Recognition of a LURP-one-related protein by a helical minibinder

A phenylalanine in a loop of the target was the most distinctive residue of this site, its ring surrounded by side chains of the starting binder. The target was a LURP-one-related family protein from Bacteroidota, possibly a single domain of it, and its partner was a minibinder of 68 residues. All structures and effects on binding described here were computed, and none has been tested by experiment.

Target sequence: MKIQCTDKKTFELIDGSEKLGHITYDGLFSYSANAVIGKDNYKITPKGIFSSTISVTKDEIEVANLQMNWKGHIIISFPDGKNFILKTTGTFQDKYVLEDENHQKLMLLNPDFNWSKFSYNYDISYDNKQKDILLILLTTYAANYYIAAMSGQM

Starting binder: MTPKEFIREVLEEMKKEFPSLRKIVEEALQALEDGDYETLLDLVDQAGVPSHIIAIVKLVIRYEIANN

A model of the two together, with the target as the first chain:
């Protein structure tokens, strides 16, 4: 599986030749975005003054949230009590690992920068036979958020 | 597109999106045209727009500094 950036604002999840979903940001400089999976549309909206909390809604009902802690980890939380933790990994802290509450590694996002289009793509190692497409898209958003947050340390 | 053209395109969009940043973005565009990538990086940092596209702009600028 991979994430492919198509127009600097759109990140498509692709498995072989099949498009499983995408994220589209509201603008080049926006943290607000939509995740689309088939007919389902999810709004991703920063909350609060410093945008440290991000709400994910479907039909105006919160179905997940993202919070960055002081360690730079991003916690993805669902209403059923499941939590997932995005961390940096690798020798240069340049890859992203998603873990469950038991610290089991669920997926690895390996950024692949395209110097022709000036965009990040990601190679995804995901070992779960039952793919959770929303979780994969929210993990992609979290990786993008981490990159953005680390660039704008003001 | 070239690295310079990419940076220019993003700066022009930033000027449109953030009118309050017009002066700093115009200075950044001048630094870009002058080939002063160290000043360019400082000005983009001062603008303080935290987005993934700005992270890419800074990556490209740092690459130009390191390799030229």
């Amino acid at each position: 599986m991979k994430i492919q950036c198509t127009d600097k604002k759109t990140f498509e999840l692709i498995d072989g030749s099949e498009k499983l979903g995408h994220i589209t940001y509201d603008g080049l400089f926006s943290y607000s975005a939509n995740a689309v999976i088939g007919k389902d549309n999810y709004k991703i909206t920063p909350k609060g003054i410093f945008s440290s909390t991000i709400s994910v809604t479907k039909d105006e009902i919160e179905v997940a949230n993202l919070q960055m802690n002081w360690k730079g980890h991003i916690i993805i939380s669902f209403p059923d009590g499941k939590n997932f933790i995005l961390k940096t990994t690798g020798t240069f802290q340049d890859k992203y690992v998603l873990e469950d509450e038991n610290h089991q590694k669920l997926m690895l996002l390996n950024p692949d920068f395209n110097w022709s289009k000036f965009s990040y793509n990601y190679d995804i190692s995901y070992d779960n036979k039952q793919k959770d497409i929303l979780l994969i898209l929210l993990t992609t958003y979290a990786a993008n958020y981490y990159i953005a947050a680390m660039s704008g340390q003001m | 597109m070239t690295p310079k053209e990419f940076i220019r395109e993003v700066l022009e969009e930033m000027k449109k999106e953030f009118p309050s940043l017009r002066k700093i973005v115009e200075e950044a565009l001048q630094a870009l045209e002058d080939g002063d990538y160290e000043t360019l990086l400082d000005l983009v940092d001062q603008a303080g727009v935290p987005s993934h596209i700005i992270a890419i702009v800074k990556l490209v600028i740092r690459y130009e500094i390191a390799n030229n």

That phenylalanine, Phe29, lay against the binder's first helix, two of its loops and the beginning of its fourth helix. The fourth helix continued across the target's Phe113, Trp115, Phe118 and Tyr120, and made hydrogen bonds to the target backbone at Lys8 and Ser151. Each variant carried one replacement and was compared with the incumbent, the best design up to that point.

The F6M variant ranked far worse than the starting design. In the binder's first helix, Phe6 had rested against the target's Lys8 and Phe118. With methionine there, no reliable bound arrangement emerged, so the new contacts could not be read. A flexible chain may have been a poor substitute for the broad, rigid surface of a ring.

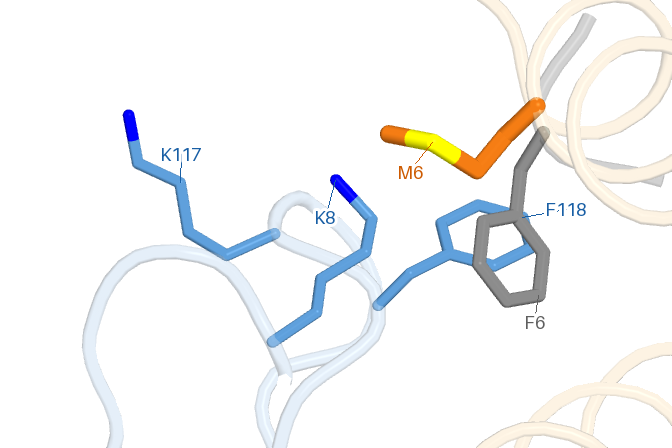
F6M beside target Lys8, Lys117 and Phe118, with the old side chain in gray, the new one in orange and target residues in blue. Dashes in these pictures mark polar contacts in a single prediction; some don't hold up in repeat predictions, and the text doesn't count them.

At the same position, F6W left the ranking about unchanged. Tryptophan kept the contacts with target Lys8 and Phe118, consistent with a preference for an aromatic ring. Elsewhere, the binder's Met1 left Phe118, its Ile53 left Phe29, and its His52 lost the hydrogen bond to the Lys8 backbone. Phe6 was retained.

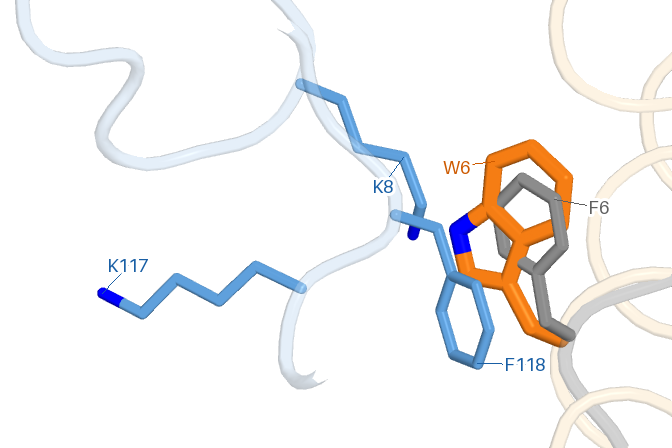
F6W with target Lys8, Lys117 and Phe118.

I53Y, in the binder's fourth helix, was predicted to bind about as well as the incumbent. Isoleucine had touched target Lys8, Leu28 and Phe29; tyrosine gave up Phe29 and hydrogen-bonded to the Lys8 backbone. The binder's Ser51 gained a backbone hydrogen bond to target Ser151, but its His52 bond and the packing of its Phe6 on Lys8 and Val49 on Phe29 disappeared. Gains and losses apparently cancelled.

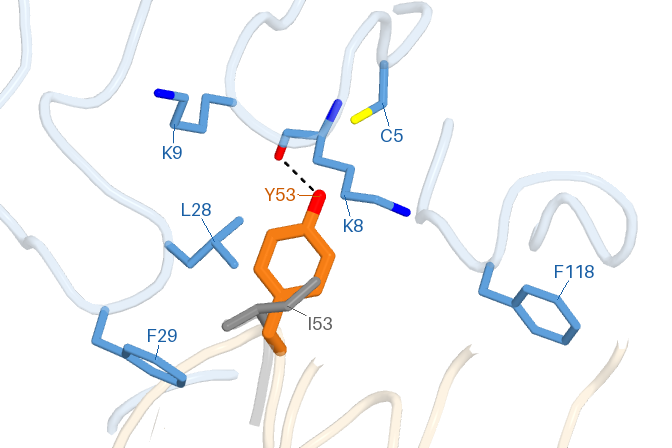
I53Y among target residues including Lys8, Leu28 and Phe29.

Farther along that helix, Y63W made no appreciable difference. Both tyrosine and tryptophan lay against the target's Trp115, and the larger ring found no additional partner.

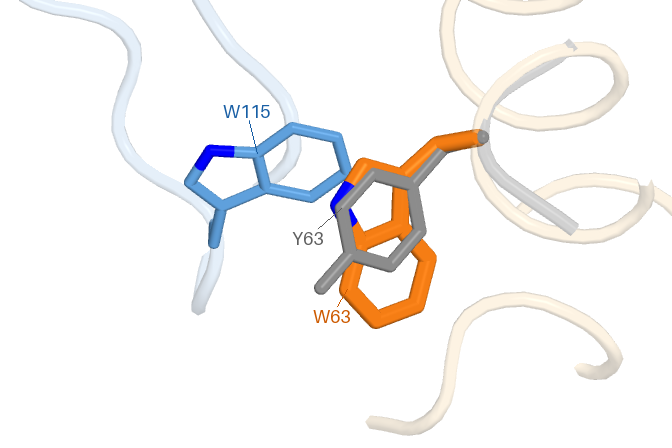
Y63W next to target Trp115.

The loop replacement F18H also ranked level with the starting design. The binder's Phe18 had been part of the enclosure around target Phe29, whereas histidine only grazed that ring. Close packing from this position seemed dispensable.

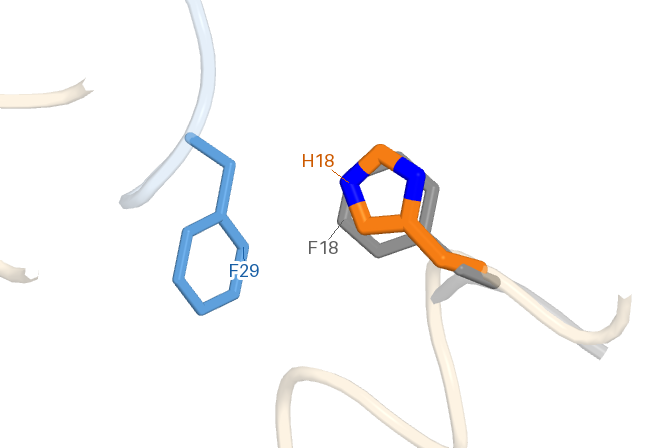
F18H next to target Phe29.

With P50N, the modelled interface improved. The binder's Pro50, in the loop before the fourth helix, had both packed against target Tyr31 and made a backbone hydrogen bond to it. Asparagine kept only the bond, while the binder's Arg62 gained a contact with target Met154. The local contacts did not explain the improvement, although release from proline's backbone constraint may have let the helix settle differently. This variant became the incumbent.

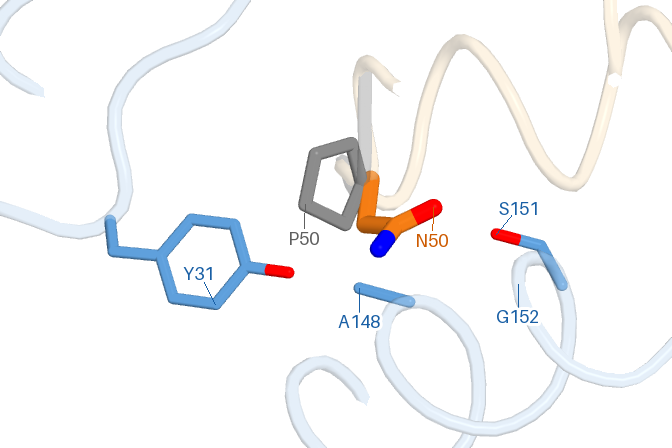
P50N with target Tyr31, Ala148, Ser151 and Gly152.

On that background, I53M was expected neither to help nor to hurt. Methionine met the same target residues as isoleucine, namely Lys8, Leu28 and Phe29, though the binder's His52 again lost its hydrogen bond. Position 53 appeared to accept bulky, largely nonpolar side chains of quite different shapes.

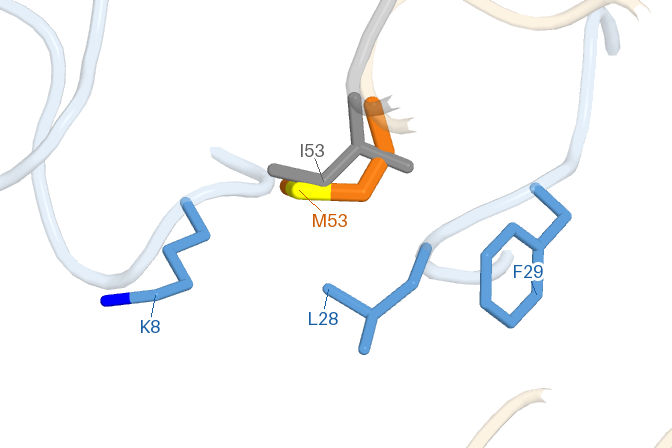
I53M with target Lys8, Leu28 and Phe29.

N50Y ranked alongside the incumbent. Tyrosine preserved the backbone hydrogen bond to target Tyr31 and added a contact with target Gly152. That such different side chains performed alike suggested that the earlier gain owed more to removing proline than to any special property of asparagine. Asn50 stayed.

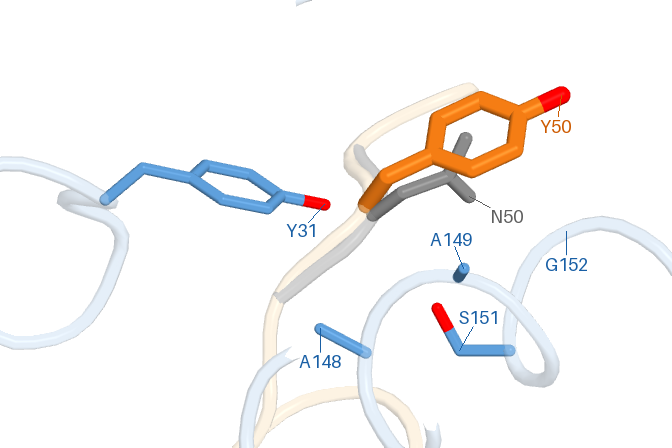
N50Y among target residues including Tyr31, Ser151 and Gly152.

The F18Q variant was predicted to bind much as the incumbent did. Like histidine, glutamine reduced the packing against target Phe29 to a glancing contact. This binder loop evidently tolerated a neutral polar residue, even one without a ring.

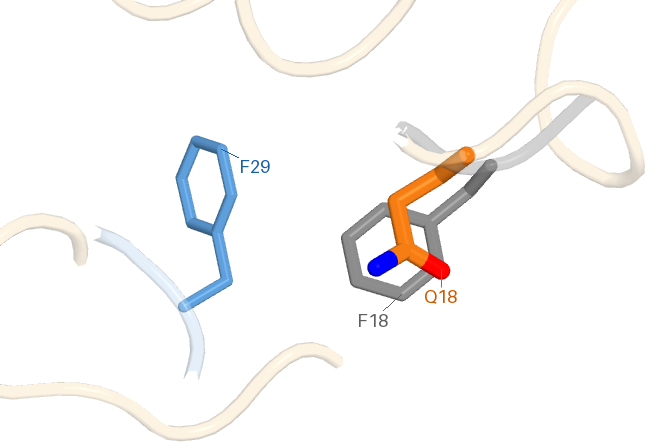
F18Q beside target Phe29.

M14L, in the binder's first helix, had no clear effect on the ranking. Leucine took over methionine's contact with target Phe29, and either aliphatic chain presumably gave the ring an adequate nonpolar surface.

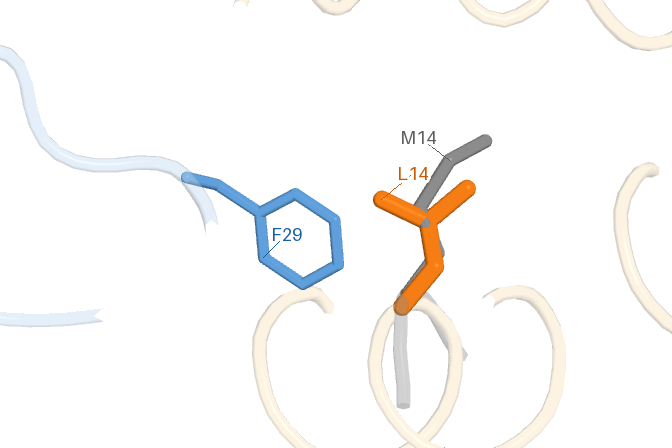
M14L beside target Phe29.

With F18D, the modelled interface deteriorated. Where phenylalanine had leaned on target Phe29, aspartate made no lasting contact with the target. Since histidine and glutamine had surrendered most of that packing without penalty, loss of the ring was an insufficient explanation. A short, charged side chain, costly to remove from water, probably suited the edge of this nonpolar cluster poorly. The binder kept Phe18.

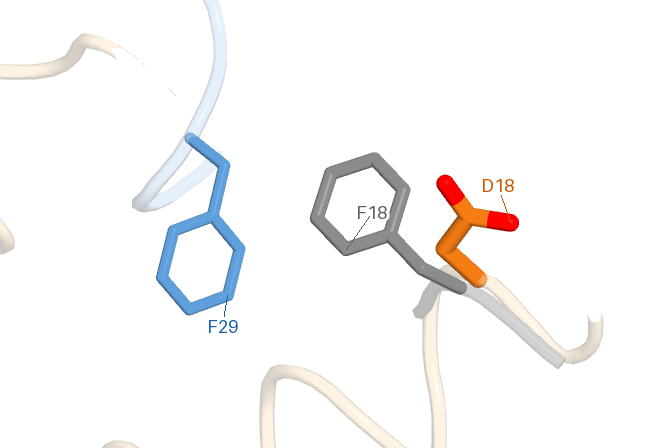
F18D with target Phe29.

H52Y, near the start of the binder's fourth helix, was predicted to bind better. Histidine had touched target Phe11 and Tyr25 and hydrogen-bonded to the Lys8 backbone. Tyrosine kept Phe11 but otherwise changed partners, lying against target Tyr120, Asn144 and Ile147 and bonding to the Tyr120 backbone. Elsewhere, the binder's Glu9 formed a salt bridge with target Lys8, and its Leu59 gained contacts with target Trp115 and Tyr120. The longer side chain seemed to suit a recess that offered both packing surface and a polar backbone group. Tyr52 joined Asn50 in the new incumbent.

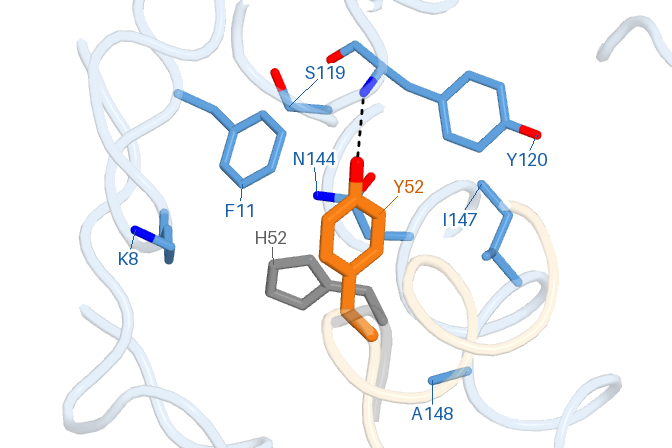
H52Y among target residues including Lys8, Phe11, Tyr120, Asn144 and Ile147.

The charge reversal R8E, in the binder's first helix, ranked about the same as this incumbent. Neither arginine nor glutamate engaged the target consistently, so the position probably had little part in recognition.

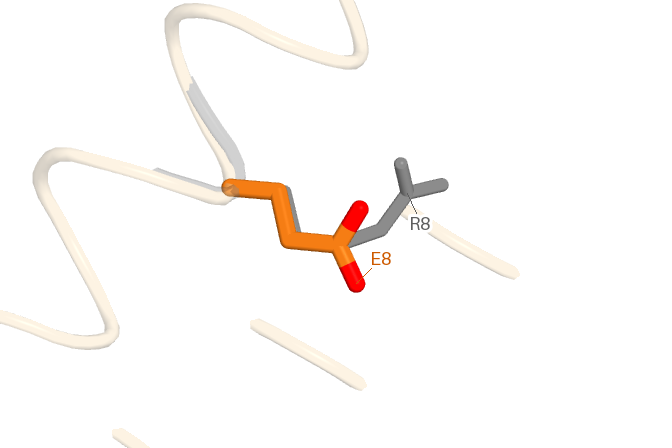
R8E on the binder, with no target residue near enough to be drawn.

Y63H left the modelled interface about as good as before. Histidine, like tyrosine and tryptophan, lay against target Trp115. Among the rings tried at this binder position, size seemed to matter little.

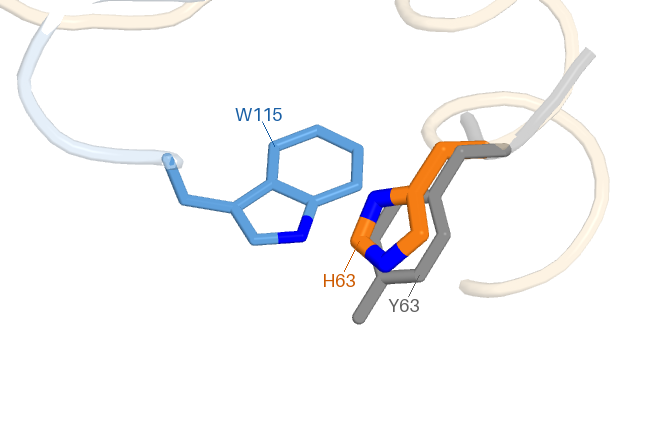
Y63H beside target Trp115.

R62Y ranked neither higher nor lower. From the fourth helix, tyrosine touched target Met154 as arginine had. The binder's Lys58 also reached Met154, and its Ser51 made a backbone hydrogen bond to target Ser151. Against this, its Leu59 and Val60 parted from target Trp115, and Leu59 from target Tyr120. Contact was apparently redistributed without net benefit, and Arg62 remained.

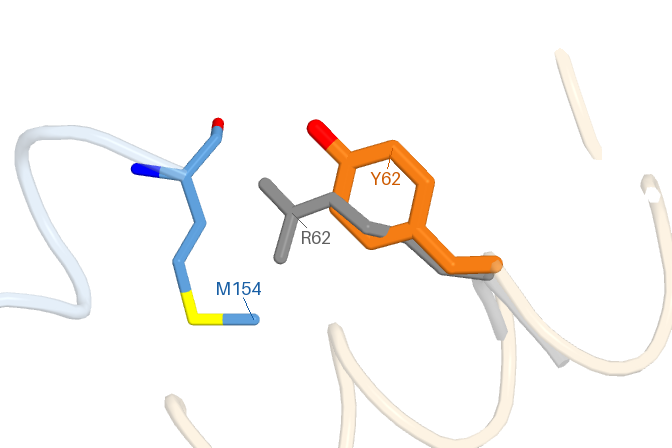
R62Y beside target Met154.

Y52F was expected to hurt binding. Phenylalanine preserved tyrosine's contacts with target Phe11, Tyr120, Asn144 and Ile147, but could not make the hydrogen bond to the Tyr120 backbone. The binder's Leu59 and Val60 also lost touch with target Trp115. Because the replacement removed only a hydroxyl, it pointed to that group, and probably its hydrogen bond, as part of tyrosine's advantage.

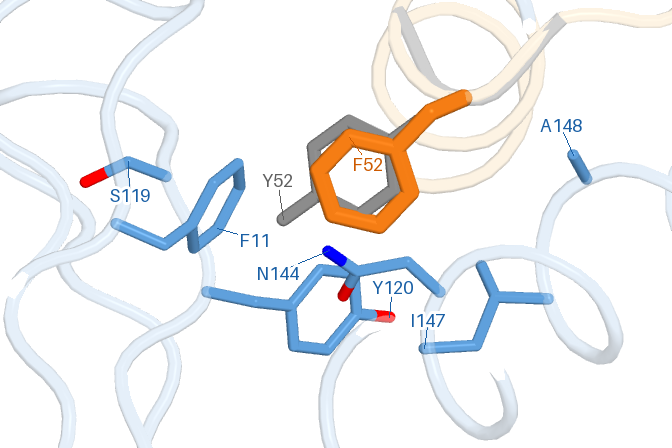
Y52F among target residues including Phe11, Tyr120, Asn144 and Ile147.

Y52R ranked about level with the incumbent. Arginine kept the contacts with target Phe11 and Asn144, gave up Tyr120 and Ile147, and bonded to the Lys8 backbone instead. The binder's Leu59 lost target Trp115 and Tyr120, and its Val60 lost Trp115, which made the similar losses in Y52F an unlikely sole cause of that decline. Tyrosine and arginine both combined a bond to the target backbone with enough reach to touch Asn144, whereas histidine had only the bond and phenylalanine only the reach. The site plausibly favored having both. Tyr52 was kept.

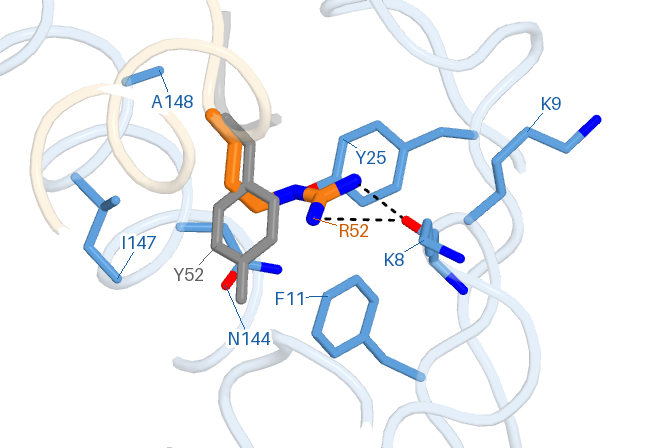
Y52R among target residues including Lys8, Phe11, Tyr25 and Asn144.

E17L, in the binder's first helix, brought no evident change in predicted binding. Glutamate and leucine each touched target Phe29. The methylene groups of glutamate may already have supplied what nonpolar surface was useful there.

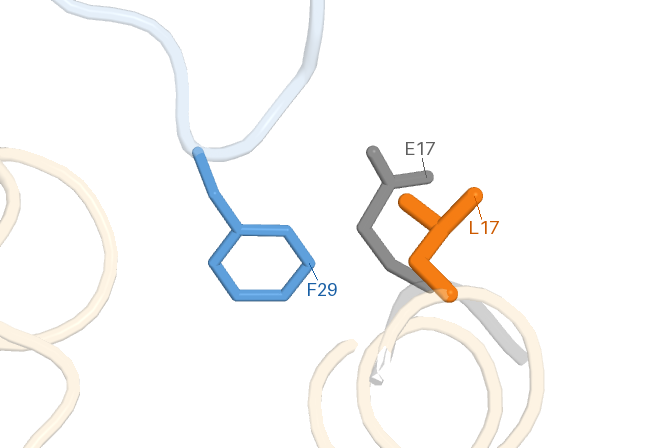
E17L next to target Phe29.

K23D, in the binder's second helix, left the ranking essentially where it was. Neither lysine nor aspartate held a contact with the target, which probably explained the indifference to charge.

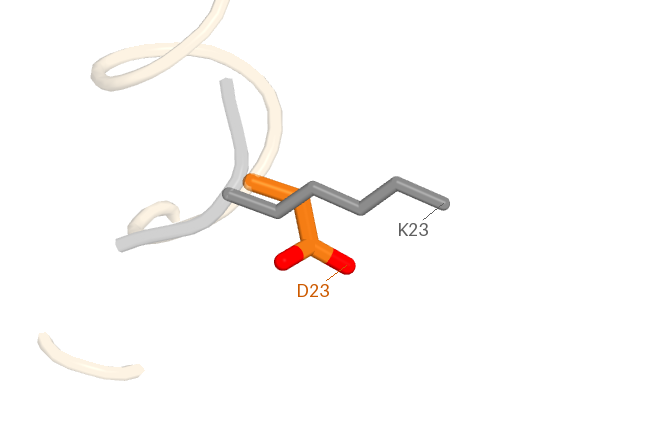
K23D on the binder, with no target residue within drawing distance.

The best design overall carried P50N and H52Y. It ranked far better than the starting binder, and its interface was predicted with confidence.

Final binder: MTPKEFIREVLEEMKKEFPSLRKIVEEALQALEDGDYETLLDLVDQAGVNSYIIAIVKLVIRYEIANN

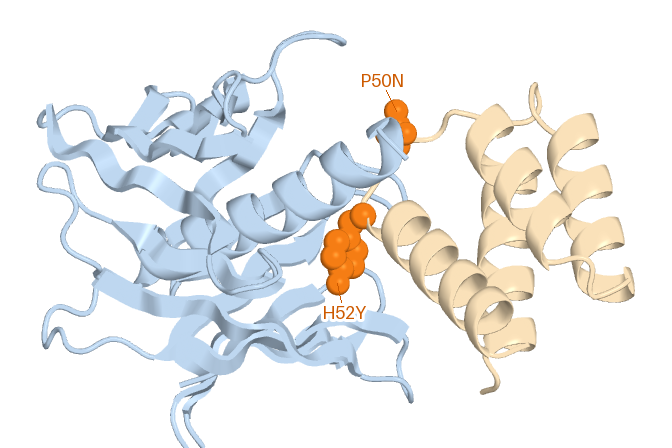
The whole final complex, with the target in pale blue, the binder in pale orange and the changed side chains, Asn50 and Tyr52, as orange spheres.

Taken together, the predictions favored a binder that enclosed the target's Phe29 and laid a largely nonpolar helical face across its aromatic patch. Binder residues including Val10, Met14, Ile53 and Ile54 formed the enclosure, while Ile56, Leu59, Val60 and Tyr63 covered the target's Phe113, Trp115, Phe118 and Tyr120. Polar links ran from binder Glu9 to target Lys8 and from binder Lys58 to the backbone of target Ser151. Many of these positions were never varied, so their roles rested on modelled contacts alone.

The clearest preferences were for an aromatic ring at binder position 6, a residue such as asparagine or tyrosine in place of proline at 50, and a long side chain at 52, tyrosine or arginine, able both to pack and to hydrogen-bond to the target backbone. Positions 14, 17, 53, 62 and 63 accepted the alternatives tried without gain, and position 18 tolerated histidine and glutamine. The choices that the predictions argued against were aspartate at 18, phenylalanine or a return to histidine at 52 and, most strongly, methionine at 6.